The target, a toxin-activating lysine-acyltransferase from Chitinibacteraceae (the stretch shown may be one domain of it): MTLHEAPFSGRIDVSTQIGAIAEVLARNPRYRKFQFAAIEAWLMSPILLGQTKSFFSPTGKPVAFVSWALVNAATEQRLIDDGRYILHPSEWHEGDRLVIMDFCANEGSFRSALRLLRQQHASGTLWPEARSIRSIRRNDDGTLHHVLTWYAASPAARTAPTATSALTLDEAVAS
The starting binder, a nanobody: DVQLVESGGGLVQPGGSLRLSCAASESTVRDYANAWYRQGPGEQRELVAVIDLRGEPYYADSVKGRFTISRDNAKNMVYLLMSNLRPEDTAVYYCNRPASSPWGQGTQVTVSS

Folding the sequences together gives this model.
């Protein structure tokens, strides 16, 4: 599937970004329990900071989005240790450790979205400020399953995680 | 698709002040979040300050209370006012839009005793 992106967040008003993300979340079973009140806790800070990216089908429908925080070492460890930790607005952009907070892709769009992210990262236009790029996978009971390191080697050369026991990003999200 | 140019760096004594500027040539600064980063000798680039779409500033702990990020929509500029400068603030300073801009050439700030 060929995907298109919206301009970066500063070029689309906040309400339009919320609407696109809400449409993606509403169609995804993993996020159908997402409460409207959580917009402020989970979406508003990354939207206002330009730390989201939305993906659209060729017909202009939103099909995927990703959000991230740029945290310091202490906050990253807290996110790893506590699956219920809610970032304070000041923590969404406080350091250089990039943590993927949400990556929601409706069926058929995930691989295409990852390909675009990898291409943009490899070209130096996405996440040039990040020391590390990680996502945190949890079991159904909330315990830690994996910390996935994205692009662990040179951005131009790598597509797989470097951790011995970690799932690949594709495998982790497909479950 | 965004051109950002840093300026205003220079040599300053400890305790001094300096204002860095970030000019946008093709788009308005109020439509984007903007950030300042710095890279000292032999160090990795680190966040200094960010200002979000609503104008709320956020700072690295090392500069809180000394640095002020601001945006002037009329002049289409983003500023970093640095006060009470210390030798460890010596770095090349870069402005960008979070997660979206390649790094520019930056502007050198040198704080010498």
């Amino acid at each position: 599937m060929t995907l298109h992106e919206a301009p970066f967040s500063g070029r689309i008003d906040v309400s339009t970004q919320i609407g696109a993300i809400a449409e993606v979340l509403a169609r995804n079973p993993r996020y159908r329990k997402f409460q409207f009140a959580a917009i402020e806790a989970w979406l508003m800070s990354p939207i206002l900071l330009g730390q989201t990216k939305s993906f659209f089908s060729p017909t202009g429908k939103p099909v995927a989005f990703v959000s991230w925080a740029l945290v310091n070492a202490a906050t990253e460890q807290r996110l790893i240790d506590d699956g219920r930790y809610i970032l304070h607005p000041s923590e969404w952009h406080e350091g250089d450790r990039l943590v993927i907070m949400d990556f929601c892709a409706n069926e058929g769009s995930f691989r295409s979205a990852l390909r675009l992210l990898r291409q943009q990262h490899a070209s130096g236009t996405l996440w040039p400020e990040a020391r590390s790029i990680r996502s945190i996978r949890r079991n159904d009971d909330g315990t830690l399953h994996h910390v996935l390191t994205w692009y662990a080697a040179s951005p131009a050369a790598r597509t797989a995680p470097t951790a011995t026991s970690a799932l690949t990003l594709d495998e982790a999200v497909a479950s | 698709d965004v051109q950002l140019v840093e300026s205003g760096g220079g040599l300053v004594q400890p305790g001094g002040s300096l204002r860095l500027s970030c000019a946008a040539s093709e788009s308005t600064v109020r439509d984007y979040a903007n950030a300042w980063y710095r890279q000292g000798p032999g160090e990795q680039r680190e966040l200094v300050a960010v200002i979000d779409l609503r104008g709320e500033p956020y700072y690295a702990d090392s500069v809180k209370g000394r640095f002020t990020i601001s945006r002037d929509n009329a002049k289409n500029m983003v500023y970093l006012l640095m006060s009470n400068l210390r030798p460890e603030d010596t770095a090349v300073y870069y402005c960008n839009r979070p997660a979206s801009s390649p790094w520019g050439q930056g502007t050198q700030v040198t704080v010498s005793s």

Where does this nanobody sit? Its modelled footprint centers on a greasy patch of target helix, Leu48 and Leu49, with Trp68 on a strand nearby. Around these lie loops carrying His93 and Glu94, the run Trp127, Pro128 and Glu129, and Gly10 near the start of the chain. Pro89 and Ser90, on another helix, mark one edge. On the binder's side, all three CDRs take part, and so does the framework: Tyr37 hydrogen bonds to His93, Leu47 lies against His93 and Glu94, and Trp103 covers Pro128 and Glu129. Binder residues are numbered straight along the chain shown, not by an antibody scheme. Nobody has measured binding here; every structure and every effect described is what a structure prediction model computes.

What happens if a greasy residue over the target's helix becomes a long, charged one? Take L53R, in CDR2. Leu53 rests on the target's Leu48 and shares a backbone-to-backbone hydrogen bond with it. The predicted effect is neutral: the mutant comes out level with the starting design, which remains the best design so far. Arg53 keeps both contacts with Leu48, and its side chain adds a hydrogen bond to the backbone of Ile12. Perhaps the new polar contact merely offsets the loss of a greasy side chain.

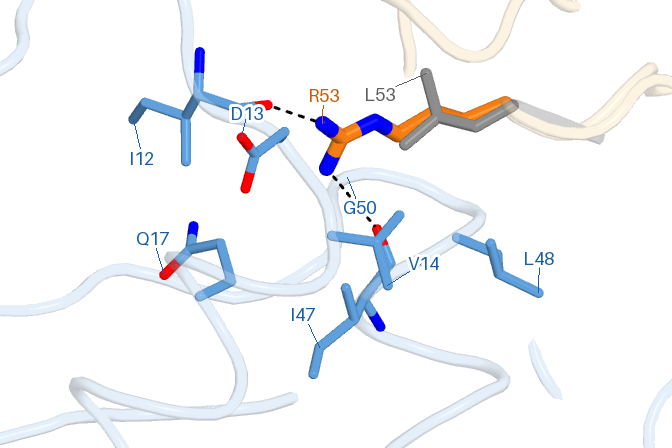
Close-up of L53R, with the old side chain in gray, the new one in orange and target residues, including Ile12 and Leu48, in blue. These views use one predicted model apiece and draw its polar contacts as dashes; some don't hold up in repeat predictions, and the text doesn't count them.

Can removing a side chain altogether matter? S101G does so in CDR3, where Ser101 has only a slight contact with the target's Pro128. The modelled interface plainly improves, and this mutant becomes the best design so far. Gly101 now lightly meets Gly124 and Thr125 as well as Pro128. A likely reason is size: without a side chain, the loop may settle closer to the target.

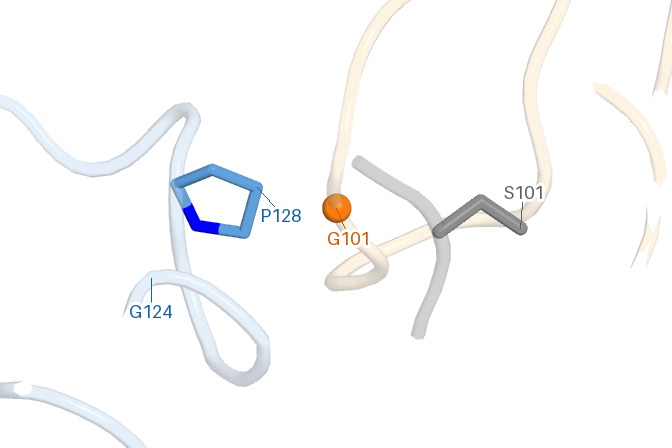
Close-up of S101G beside the target's Gly124 and Pro128.

Now suppose two loops change at once, with L53T in CDR2 and P98N in CDR3. Leu53 still holds Leu48 as before, while Pro98 lies against the target's His93. What should we expect? The modelled interface deteriorates badly, so the best design so far stays in place. The model can no longer position this mutant with confidence, which leaves no new contacts to read. Both mutations introduce smaller or more polar side chains where greasy ones sat, but the pair cannot tell us which one does the damage.

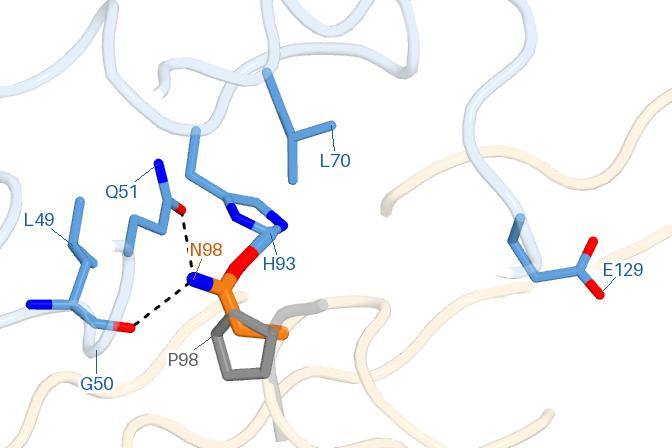
Close-up of P98N, with target residues including Leu49, Gln51 and His93.

If the target offers a tryptophan, does the binder want an aromatic ring opposite it? A99F puts the question in CDR3. Ala99 rests on Trp68, pairs backbone to backbone with Trp127, and uses its own backbone to hydrogen bond to Glu129. The predicted effect is strongly negative, and the mutant is set aside. Phe99 does lie against Trp68, and Gln51 too, but both of the backbone hydrogen bonds disappear, and Trp103 loses its contact with Glu129. The ring is probably too large for the loop to stay that close.

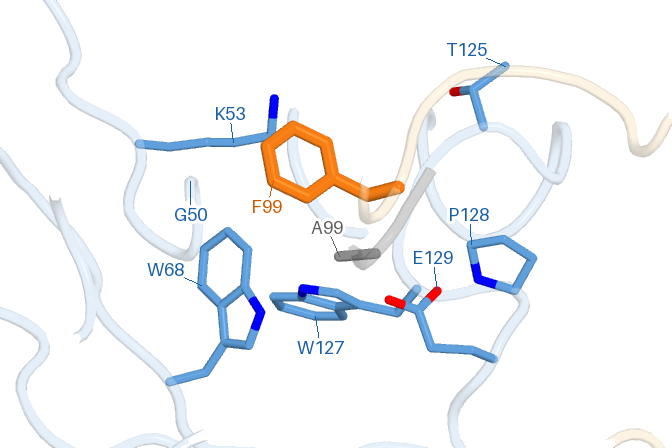
Close-up of A99F near the target's Trp68, Trp127 and Glu129.

With Gly101 in place, is there room for a side chain after all? G101H tries a ring that can also hydrogen bond, where glycine has its light contacts with Gly124, Thr125 and Pro128. The modelled interface deteriorates, and the best design so far keeps its glycine. His101 has slight contact with Thr125 and Pro128 but none with Gly124. Bulk seems the simplest explanation.

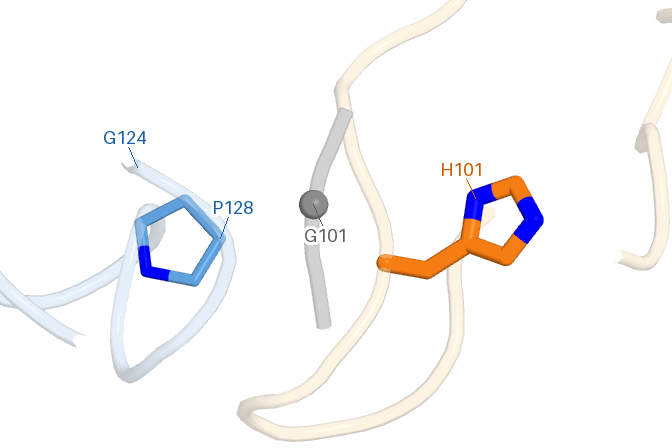
Close-up of G101H beside the target's Gly124 and Pro128.

What about Pro98, this time on its own? P98L exchanges one greasy residue for another, at the spot that covers the target's His93. The predicted effect is strongly negative, and the proline stays. Once more the model finds no placement it trusts. Since leucine is greasy too, greasiness alone is evidently not enough; proline's rigidity may be what this loop needs. One change here can thus cost the whole pose, though that does not settle which half of the earlier L53T/P98N pair was to blame.

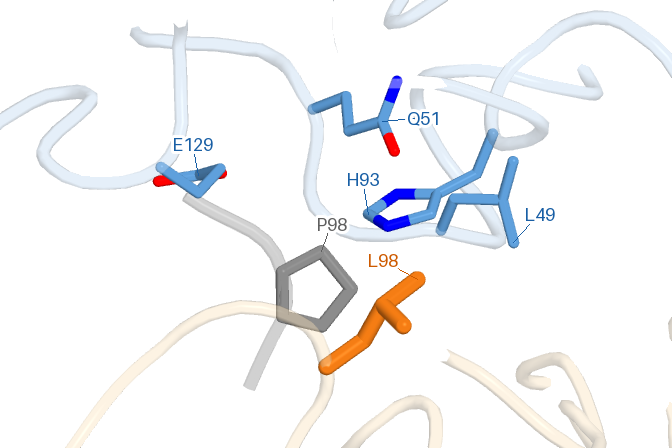
Close-up of P98L, with the target's Leu49, Gln51, His93 and Glu129.

The target's Arg11 is positively charged, so would a negative charge nearby help? Y32D places one in CDR1. In the best design so far, the side chain of Tyr32 hydrogen bonds to the backbone of Ser9, and the residue rests on Ser9 and Gly10. The modelled interface deteriorates, and the mutant is not carried forward. Asp32 does form a salt bridge with Arg11, and Ala99 gains contact with Trp127. Apparently these do not make up for the broad aromatic contact that leaves with the tyrosine.

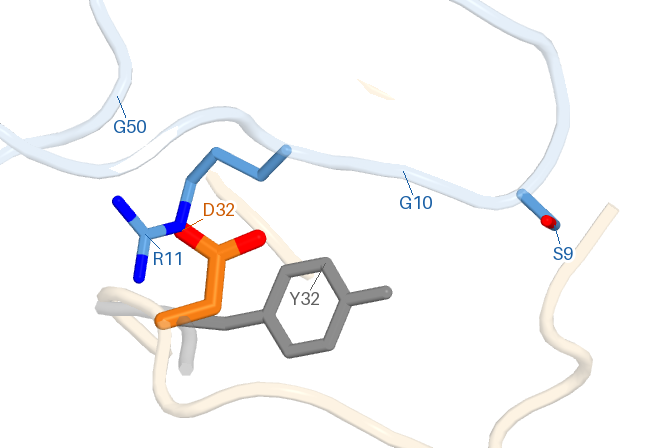
Close-up of Y32D near the target's Ser9, Gly10 and Arg11.

Does a residue with no steady contact to the target matter at all? Arg97, at the base of CDR3, is such a residue, and R97T replaces it with something short and uncharged. The predicted effect is strongly negative, so the arginine stays. Thr97 touches nothing on the target either, yet its neighbors suffer: Pro98 comes away from His93, and Ala99 loses both Trp68 and its backbone pairing with Trp127. Direct contacts cannot explain this; Arg97 may help hold the loop in shape from within the binder.

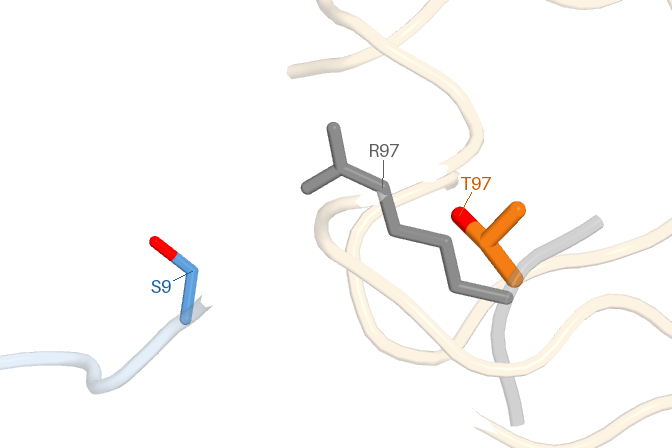
Close-up of R97T, with the target's Ser9.

Could position 101 accept a stiff, compact residue instead of glycine? G101P asks this where glycine lightly meets Gly124, Thr125 and Pro128. The modelled interface deteriorates, and glycine holds its place. The contacts are mixed. Pro101 rests on Pro128, Arg45 and Arg54 form salt bridges with Glu129 and Glu40, and Trp103 hydrogen bonds to Glu129. Against that, Ala99 loses Trp68 and both backbone hydrogen bonds, to Trp127 and Glu129. The rigid ring may push the loop out of line, at a price the new salt bridges do not cover.

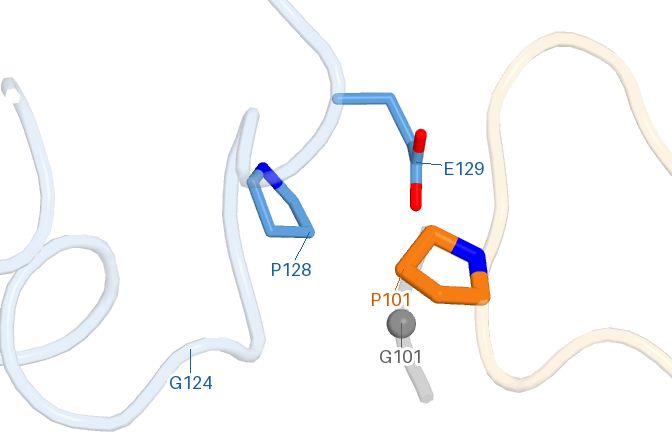
Close-up of G101P near the target's Gly124, Pro128 and Glu129.

What if Arg97 changes again, now to an acid, along with a buried-looking neighbor? The mutant is A35V/R97D. Ala35, in CDR1, only grazes the target's His93, and Arg97 has no steady contact. The modelled interface deteriorates badly, and neither mutation is kept. No trustworthy pose remains to compare. Reversing the charge at 97 is a plausible cause, given how poorly threonine fares there, but the share of Val35 is unknown.

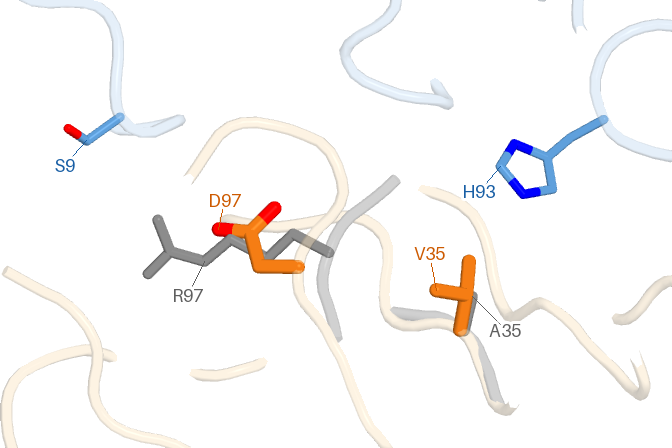
Close-up of A35V/R97D laid onto the earlier design's pose, with the target's Ser9 and His93.

Consider next a pair at the rim, D31R/S100Q. Asp31, in CDR1, has slight contact with Gly10; Ser100, in CDR3, has slight contact with Thr125, Pro128 and Glu129. Do longer side chains help here? The predicted effect is plainly positive, and the double mutant becomes the best design so far. The backbone of residue 31 now hydrogen bonds to Arg11, including a backbone-to-backbone bond, and Tyr32 rests on Arg11 too. Gln100 lightly touches Ser9, Thr125 and Pro128. The new bonds at 31 come from the backbone, so arginine's charge does not obviously explain them, and the two mutations cannot be credited separately.

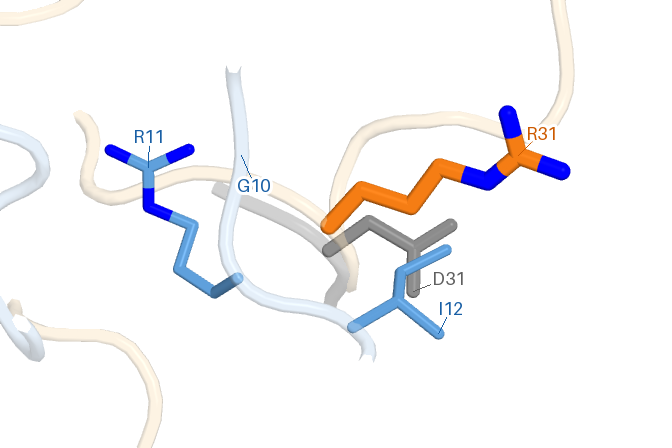
Close-up of D31R beside the target's Gly10, Arg11 and Ile12.

In this new background Gly101 pairs backbone to backbone with Thr125. Would a small greasy side chain now be welcome there? G101V supplies one. The modelled interface deteriorates badly, and the glycine remains. The model has no confident placement for this mutant. Valine is bulky close to the backbone, which may be just where this tight contact has no space.

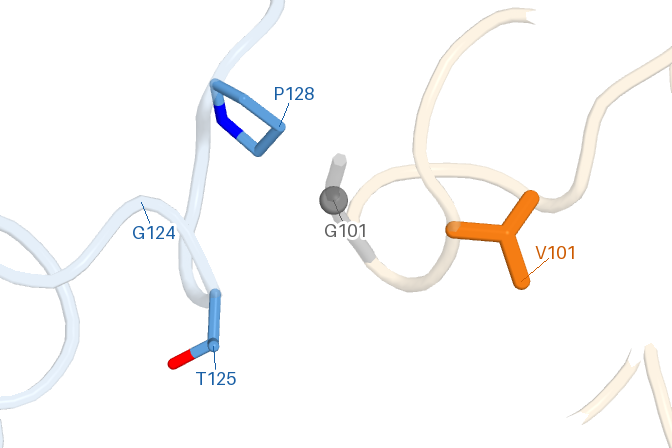
Close-up of G101V near the target's Gly124, Thr125 and Pro128.

Return to Ala99, which touches Trp68 and makes backbone hydrogen bonds to Trp127 and Glu129. What does A99S do, adding a single hydroxyl? The modelled interface improves greatly, and this mutant becomes the best design so far. Ser99 keeps every one of those contacts and adds side-chain hydrogen bonds to Trp68 and Glu129. It is likely small enough to leave the loop undisturbed and polar enough to use partners that alanine cannot.

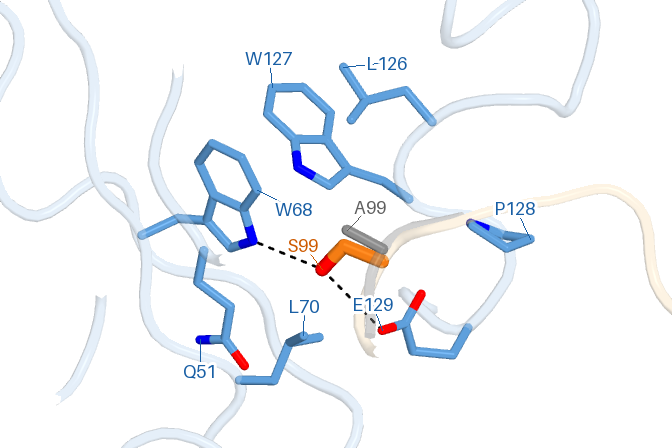
Close-up of A99S among target residues including Trp68, Trp127 and Glu129.

Are the tyrosines at the edges still needed? Y32N/Y58F changes two of them. Tyr32 now has only slight contact with Gly10 and Arg11, while Tyr58, in CDR2, rests on Pro89 and Ser90. The predicted effect is negligible, and the best design so far stands. Asn32 and Phe58 touch the same target residues as before. Phenylalanine keeps the aromatic ring, and Tyr32 has less to lose here than when aspartate was tried, though opposing small effects could also cancel.

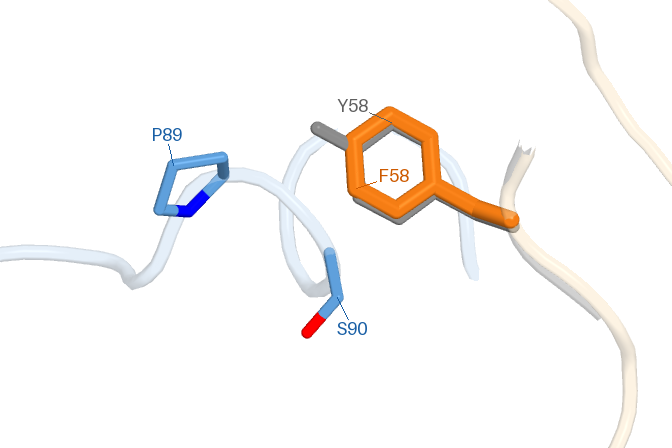
Close-up of Y58F beside the target's Pro89 and Ser90.

Ala33, in CDR1, sits against the target's Leu49. Can a longer, polar side chain fit there? A33Q is the test. The predicted effect is strongly negative, and alanine stays. The model loses its confident pose. Glutamine is both larger and more polar than alanine, and either could count against it beside a greasy leucine.

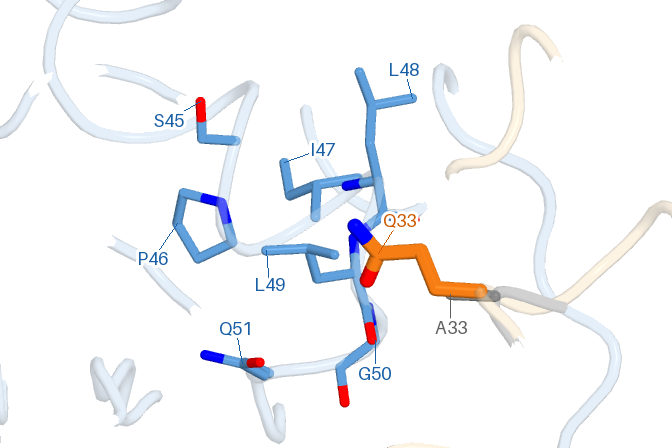
Close-up of A33Q laid onto the earlier design's pose, with target residues including Leu48 and Leu49.

And what of Glu26, in CDR1, which has no steady contact with the target? E26D keeps its charge and shortens its reach. The modelled interface is essentially unchanged, so the mutation is not adopted. Asp26 has a slight contact with Arg11, and with the charge the same, little seems to be at stake.

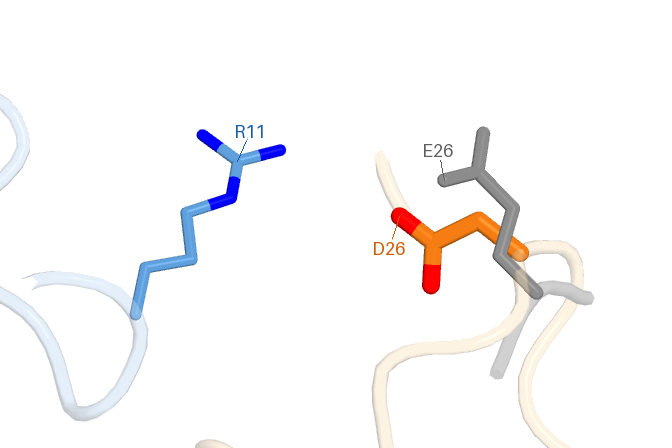
Close-up of E26D near the target's Arg11.

So which design do we end with? The best overall is the A99S mutant, which also carries S101G and D31R/S100Q, and its modelled interface is far better than that of the starting design.
The final binder: DVQLVESGGGLVQPGGSLRLSCAASESTVRRYANAWYRQGPGEQRELVAVIDLRGEPYYADSVKGRFTISRDNAKNMVYLLMSNLRPEDTAVYYCNRPSQGPWGQGTQVTVSS

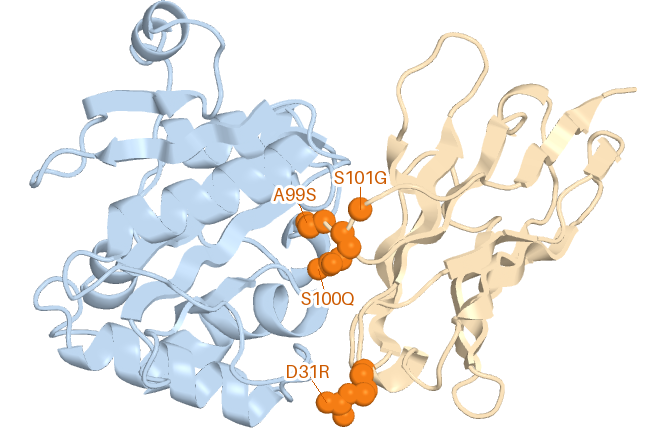
The whole final complex, with the target in pale blue, the binder in pale orange and the side chains that differ from the start as orange spheres.

What, then, does this target want from a binder, as far as the predictions go? Above all, they favor a compact CDR3 that stays close to Trp68 and the stretch from Gly124 to Glu129. Position 99 wants a small, polar side chain: serine is favored over alanine, and phenylalanine is strongly disfavored. Position 101 wants glycine, since serine, histidine, proline and valine all fare worse. Position 98 favors proline against His93; leucine fails there alone, and asparagine fails alongside L53T. Arg97 is best left alone even though it does not touch the target, because threonine is costly there and aspartate fails in company with A35V.

Over the helix, the predictions favor alanine at 33, facing Leu49, with a long polar chain to be avoided. Position 53 is more forgiving, accepting leucine or arginine over Leu48. Near Arg11, arginine at 31 and glutamine at 100 are favored as a pair, their separate shares unknown. An acid at 32 is disfavored, at least before that pair is present, while asparagine there and phenylalanine at 58 are tolerated together. Tyr37, Leu47, Val50, Asp52 and Trp103 also line the final interface, but no mutation tests them, so keeping them is the cautious choice.